Engineer: The target is a MarR family transcriptional regulator from Betaproteobacteria. Its site is a mostly helical surface with adjoining loops, and the binder is a 63-residue minibinder.

Target sequence: MRKVVVNSFRISNMTKSAKLTAVALSVFRLNGLLIEWGNTFAGPHGLTSARWQVLGAISLAPDAPNIPQIADAMGITRQAVLKQVNVLTDEGLVQSLPNPAHKRSPLYALTPRGEAAYQAVVEQWQQHVRDIAGDFSSTDLDAAIRVLSAMSRAHGADAPA

Starting binder: EVNFGLPLDDARYFLAELREILADSQAIAARSGNDELAQRHYAGVKKWISLFEENIRQLEAEQ

Folding the sequences together gives this model.
Amino acid sequence: MRKVVVNSFRISNMTKSAKLTAVALSVFRLNGLLIEWGNTFAGPHGLTSARWQVLGAISLAPDAPNIPQIADAMGITRQAVLKQVNVLTDEGLVQSLPNPAHKRSPLYALTPRGEAAYQAVVEQWQQHVRDIAGDFSSTDLDAAIRVLSAMSRAHGADAPA
Amino acid sequence: EVNFGLPLDDARYFLAELREILADSQAIAARSGNDELAQRHYAGVKKWISLFEENIRQLEAEQ
């Protein structure tokens, strides 16, 4: 098995600065693993992790989103989103809708095929989470969420220089 | 200036870890057809390596 975590013994004896650094590196390792995991389960449905996440950003939005709203949800550029949305539209997974408030900024929704493809991957994720959930305590999960949320705020666009 | 609050040995340890993550991120990008998430992941790892390399150069100069 490839090394997927930093040395926990060395980390437990480090300062808080070193532990925060280890958390950041763990986020990098996990992000790569989740991209690979998503590709493995999305591939049979003709999707990559990126495309599945675009479908998710559209599906989970409270109202049909436009390109800037999808880009904000995903943390990538509008140009990258537009490229992905155009491919998904050409493949019949996404459809554009008129935007009465801003005629040059179409809204997007999943087609029935797009919703089915998205839900198939969601179901695989839900089964995976159920399979591993017993490995984690609620206390540890709450602590991880608190730390990762705080780090995200500290490094976001509004963070102090 | 980048300051991680690390002694030199810890900074070197984490740089080595980041280089392993970089190799993995290159492979992920290749297997995913260089999609936008994989490219963003790779670029992020590269940026952190550059920051650690600069921090280590500063620390070495202080010895």

Analyst: All structures and changes in binding here are computed, not measured. Each mutant is compared with the parent, the best design so far.

Engineer: In the binder's first helix, Phe14 rests against target Ile11, Met14, Ala18, Thr21, Ala22 and Leu25, while Glu17 forms salt bridges with target Lys3 and Arg29. Does F14W with E17I raise, lower or preserve binding?

Analyst: It lowers predicted binding sharply, and no reliable pose emerges. Extra bulk and lost charge pairing could both contribute.

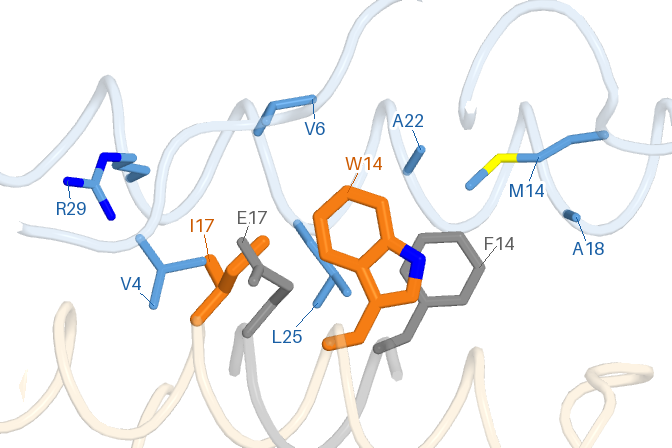
F14W and E17I, with old side chains gray, new ones orange and target residues, including Met14, Leu25 and Arg29, blue. The close-ups each come from a single predicted structure, whose polar contacts are dashed; the text goes by what most predictions agree on, which may be fewer bonds.

Engineer: In the second helix, binder His41 touches target Phe28, Asn31, Gly32 and Ile35, hydrogen bonding to Asn31. What's the verdict on H41W?

Analyst: Unfavourable, with much weaker predicted binding. Tryptophan bonds to the backbone of target Phe28 but loses the Asn31 bond and the Ile35 contact. Binder Ile21 also leaves target Leu25, so the larger ring may disturb the surrounding fit.

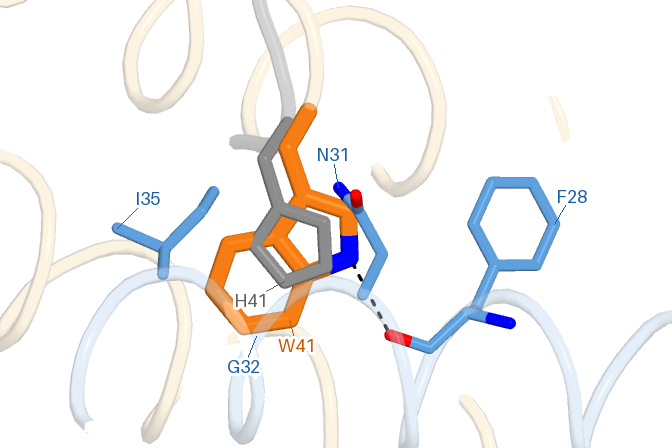
H41W beside target Phe28, Asn31, Gly32 and Ile35.

Engineer: Binder Ile21, in the first helix, lies against target Leu25, Phe28 and Arg29. How does I21L alter the interaction?

Analyst: The predicted interaction is diminished. Leucine keeps target Phe28 and Arg29 but misses Leu25, while binder His41 and Val45 lose target Ile35 and Phe28, respectively. Both side chains are hydrophobic and equal in size, so where they branch probably matters.

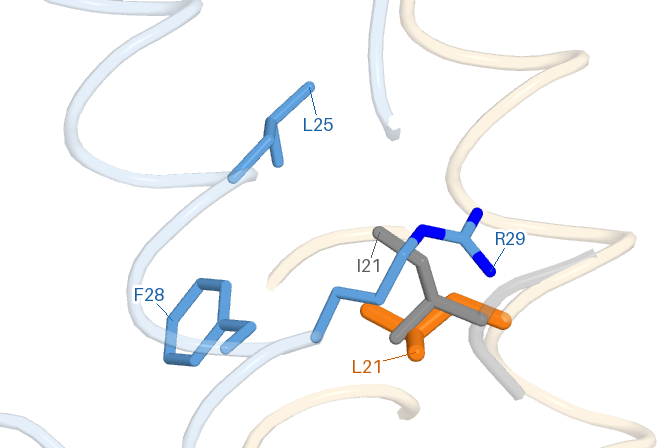
I21L with target Leu25, Phe28 and Arg29.

Engineer: Binder Phe14 covers the largely nonpolar patch from target Ile11 to Leu25. Does F14Y raise, lower or preserve binding?

Analyst: It lowers predicted binding. Tyrosine retains only target Thr21 and Leu25. Binder Glu17 gains a contact with that leucine, but binder Tyr13, Ile21 and Phe52 all lose packing. The added hydroxyl likely fits this patch poorly.

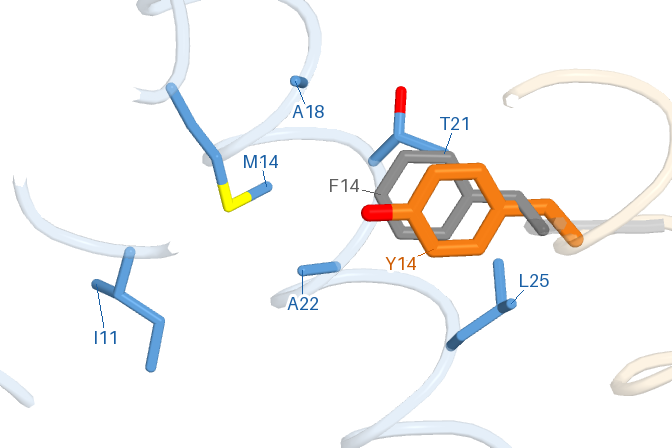
F14Y among target Ile11, Met14, Ala18, Thr21, Ala22 and Leu25.

Engineer: Binder Leu18, in the first helix, touches target Leu25. The binder's loop residue Asp35 hydrogen bonds to target Thr48 and touches Ala50. What's the verdict on L18K with D35E?

Analyst: Strongly unfavourable in the prediction, with no dependable placement of the binder. Putting a charge against leucine may be costly, though the longer loop side chain could share the blame.

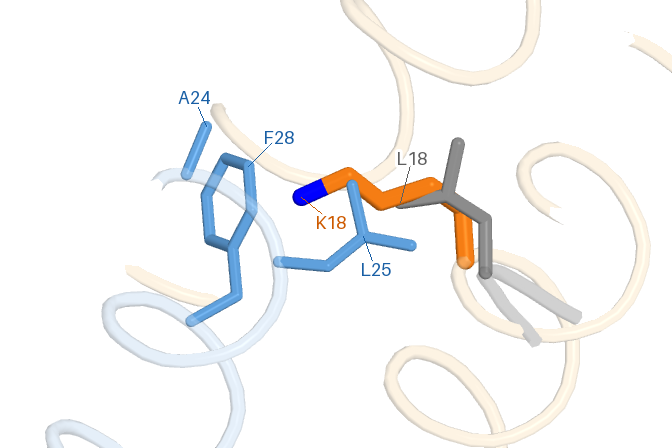
L18K laid onto the parent's pose, near target Ala24, Leu25 and Phe28.

Engineer: Binder Phe4, in a loop, grazes target Ser17, and binder Ile21 meets target Leu25, Phe28 and Arg29. How do F4Y and I21N alter the interaction?

Analyst: The modelled interaction is greatly diminished, and the pose is uncertain. I suspect polar asparagine in a hydrophobic spot, but the pair doesn't isolate it.

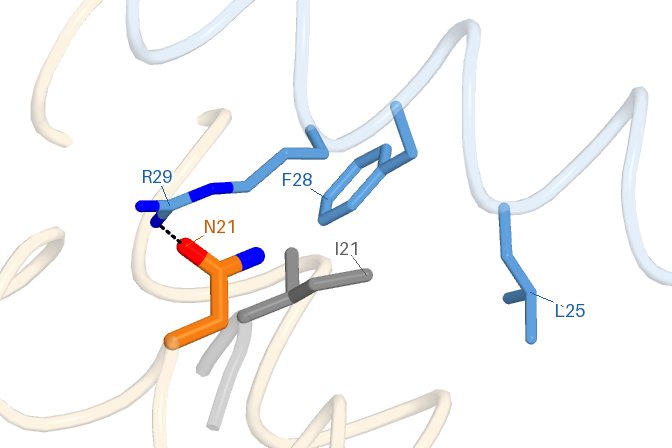
I21N with target Leu25, Phe28 and Arg29.

Engineer: Along the first helix, binder Glu17 pairs with target Lys3 and Arg29, and binder Arg31 with target Glu36. Does E17A with R31T raise, lower or preserve binding?

Analyst: It lowers computed binding greatly. Alanine only brushes target Val4 and Leu25, and threonine finds no lasting partner. Binder Asp24 switches from target Arg2 to Arg29, which apparently cannot make up for the lost salt bridges.

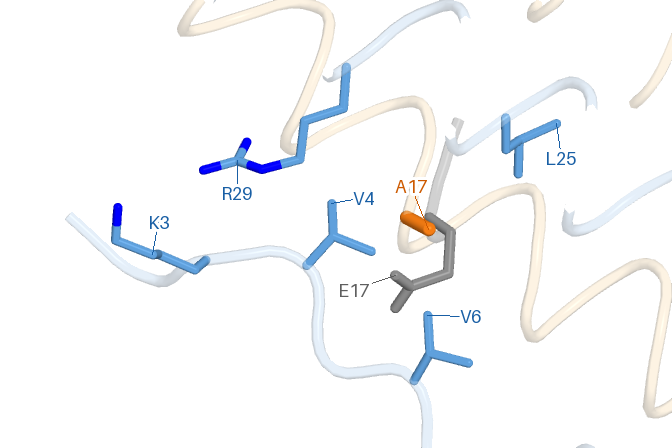
E17A near target Lys3, Val4, Leu25 and Arg29.

Engineer: Binder Phe52, in the second helix, contacts target Thr21, while binder Ile21 sits on target Leu25, Phe28 and Arg29. What's the verdict on I21L with F52Y?

Analyst: Unfavourable, with far weaker binding expected. Leucine again misses target Leu25, and tyrosine hardly reaches target Thr21. The drop exceeds that of I21L alone, suggesting the hydroxyl adds its own penalty.

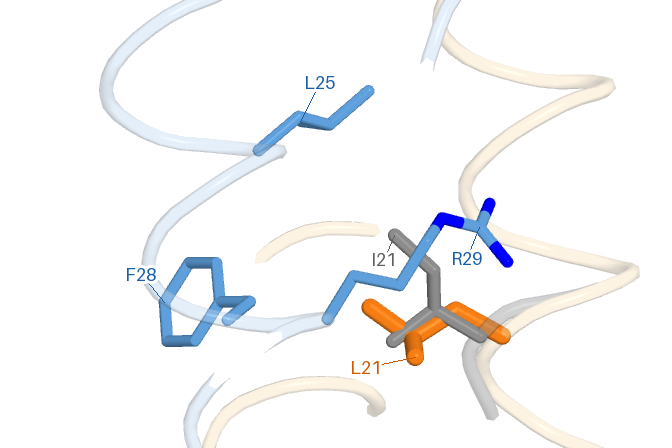
I21L beside target Leu25, Phe28 and Arg29.

Engineer: Binder Arg40, in the second helix, touches target Gly75 and hydrogen bonds to its backbone. How does R40Q alter the interaction?

Analyst: The predicted interaction is enhanced, and this mutant becomes the parent. Glutamine lies against target Ile76 and hydrogen bonds to Thr77. Binder Leu6 also gains target Ser17, and binder Ser32 bonds to target Asn39. A shorter, neutral side chain may fit this target loop more comfortably.

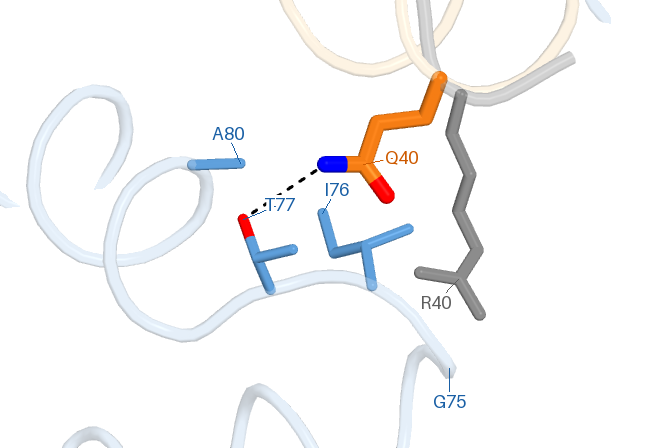
R40Q with target Gly75, Ile76, Thr77 and Ala80.

Engineer: In that same helix, binder Leu37 contacts target Ile35, Ser49, Ala50 and Gln53, and binder His41 bonds to target Asn31. Does L37I with H41P raise, lower or preserve binding?

Analyst: It lowers modelled binding. Isoleucine keeps target Ala50 and shifts to Ile76, Ala80 and Gln84. Proline touches target Asn31 and Ile35 without the hydrogen bond. That loss, helix strain from proline or the shifted packing could be responsible.

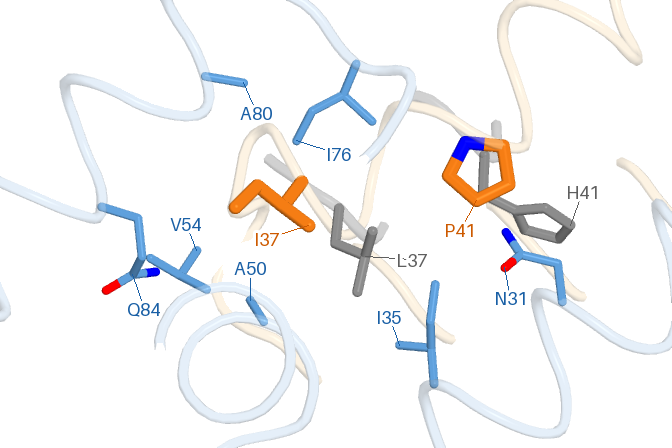
L37I and H41P among target Asn31, Ile35, Ala50, Ile76, Ala80 and Gln84.

Engineer: In this parent, the binder's loop residue Asp35 just skims target Ala50. What's the verdict on D35T?

Analyst: Unfavourable, with much weaker predicted binding. Threonine makes no persistent target contact. The contacts don't explain so large a drop.

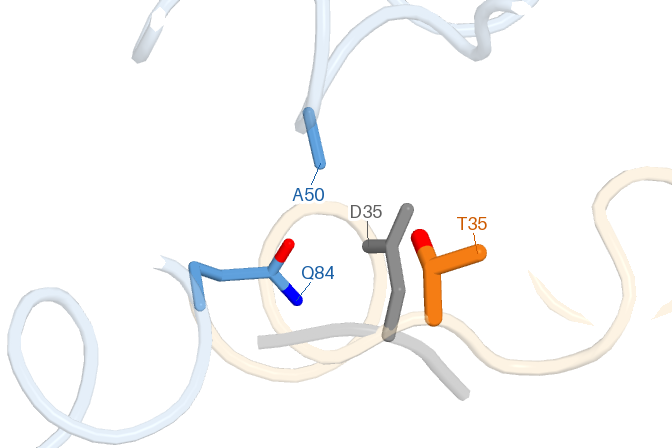
D35T near target Ala50 and Gln84.

Engineer: Binder Phe14 now covers target Met14, Ala18, Thr21, Ala22 and Leu25, and binder Phe52 also meets that threonine. How do F14R and F52T alter the interaction?

Analyst: The computed interaction is severely diminished, leaving no trustworthy pose. Trading two aromatic rings for a charged and a small polar side chain probably strips away hydrophobic packing.

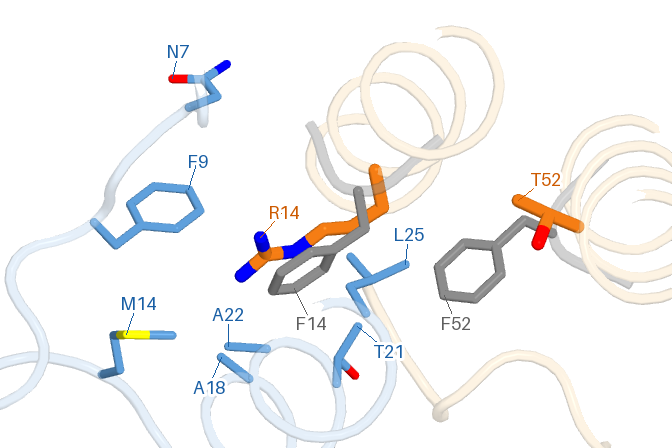
F14R and F52T with target Met14, Ala18, Thr21, Ala22 and Leu25.

Engineer: Binder Leu18 and Ile21 share target Leu25, with the isoleucine also reaching target Phe28 and Arg29. Does L18Y with I21F raise, lower or preserve binding?

Analyst: It lowers predicted binding steeply, and the binder cannot be placed with confidence. Two aromatic rings may be too bulky where the helices meet.

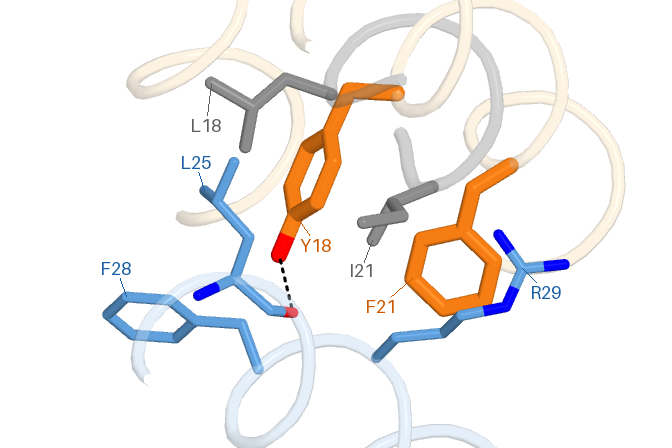
L18Y and I21F beside target Leu25, Phe28 and Arg29.

Engineer: Binder Phe14 spans the patch from target Met14 to Leu25, and binder Arg31 pairs with target Glu36. What's the verdict on F14A with R31Q?

Analyst: Unfavourable, with far weaker modelled binding. Alanine scarcely reaches target Thr21 and Leu25, and glutamine only grazes target Glu36. Binder Trp48 loses target Leu25 too. Lost packing and lost charge pairing plausibly both count.

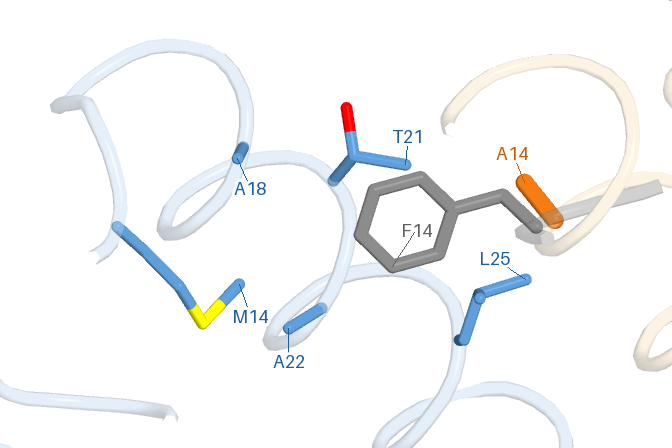
F14A among target Met14, Ala18, Thr21, Ala22 and Leu25.

Engineer: Binder Ile28, in the first helix, touches target Gly32, and binder Val45, in the second, touches target Phe28. How do I28R and V45I alter the interaction?

Analyst: The predicted interaction is diminished. Arginine bonds to the backbone of target Gly32 and reaches Leu33 and Glu36, while the new isoleucine keeps target Phe28. However, binder His41 trades its bond with target Asn31 for backbone bonds, and binder Ser32 loses target Asn39. Those rearrangements may outweigh the gains.

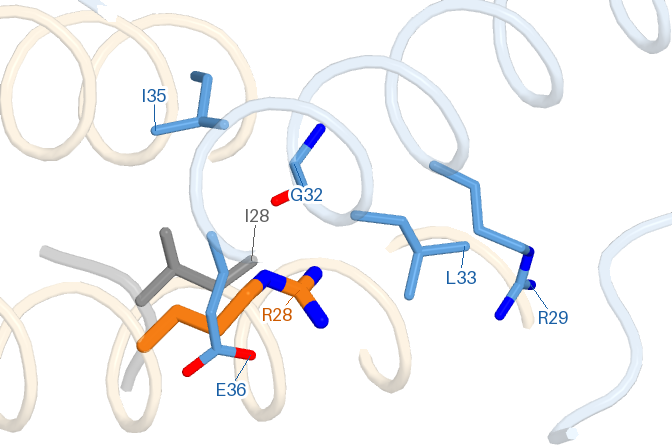
I28R with target Gly32, Leu33 and Glu36.

Engineer: Binder Glu36, in the second helix, touches target Ala80 and forms a salt bridge with Lys83. Binder His41 contacts target Phe28, Gly32 and Ile35 and bonds to Asn31. Does E36I with H41N raise, lower or preserve binding?

Analyst: It raises predicted binding, and both replacements carry forward. Isoleucine keeps target Ala80 without the salt bridge. Asparagine hydrogen bonds to both target Asn31 and the Phe28 backbone. Binder Leu37 gains target Ile76, although binder Glu20 loses target Arg29. A compact amide and a nonpolar neighbour for alanine may both help, but neither replacement can be credited alone.

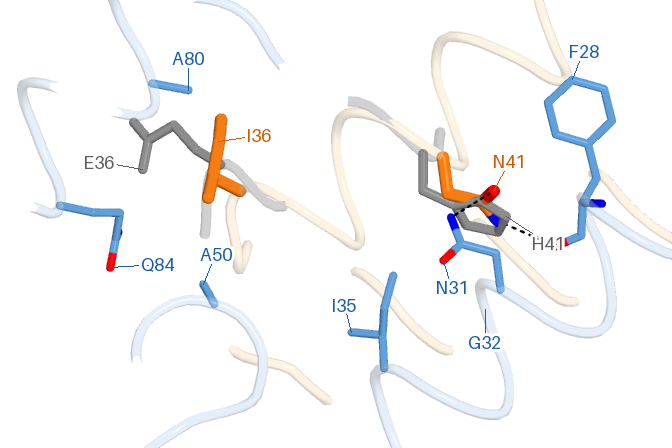
H41N and E36I near target Phe28, Asn31, Gly32, Ile35 and Ala80.

Engineer: Which design is best overall?

Analyst: The one carrying E36I, R40Q and H41N. It is predicted to bind far better than the start, with a confidently modelled interface.

Final binder: EVNFGLPLDDARYFLAELREILADSQAIAARSGNDILAQQNYAGVKKWISLFEENIRQLEAEQ

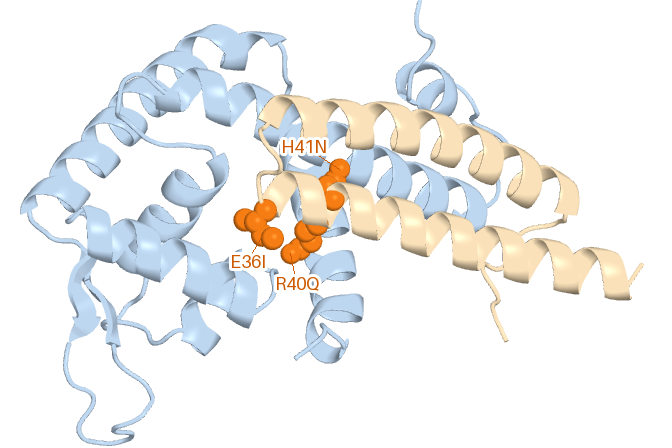
The whole final complex, with the target pale blue, the binder pale orange and the side chains from E36I, R40Q and H41N as orange spheres.

Engineer: What does this target want from a binder?

Analyst: The predictions favour a closely fitted hydrophobic face. Binder Phe14, Leu18, Ile21, Val45, Trp48 and Phe52 cover the target helix around Thr21, Leu25 and Phe28, while binder Leu37 sits between target Ile35, Ala50 and Ile76. Shape seems to matter, since even F14Y or I21L alone weakens predicted binding.

Around that face, they favour keeping binder Asp24 opposite target Arg2 and Arg29, and binder Arg31 opposite target Glu36. In the binder's second helix, they favour glutamine at 40 against the target loop and, as a pair, isoleucine at 36 with asparagine at 41, which preserves the bond to target Asn31.

They disfavour tryptophan at binder position 41 and threonine in place of binder Asp35, despite its slight contact. Mutants that add charge, polarity or bulk at binder positions 14, 18 and 21, or shrink Phe14, also fare poorly, though much of that evidence comes from paired replacements.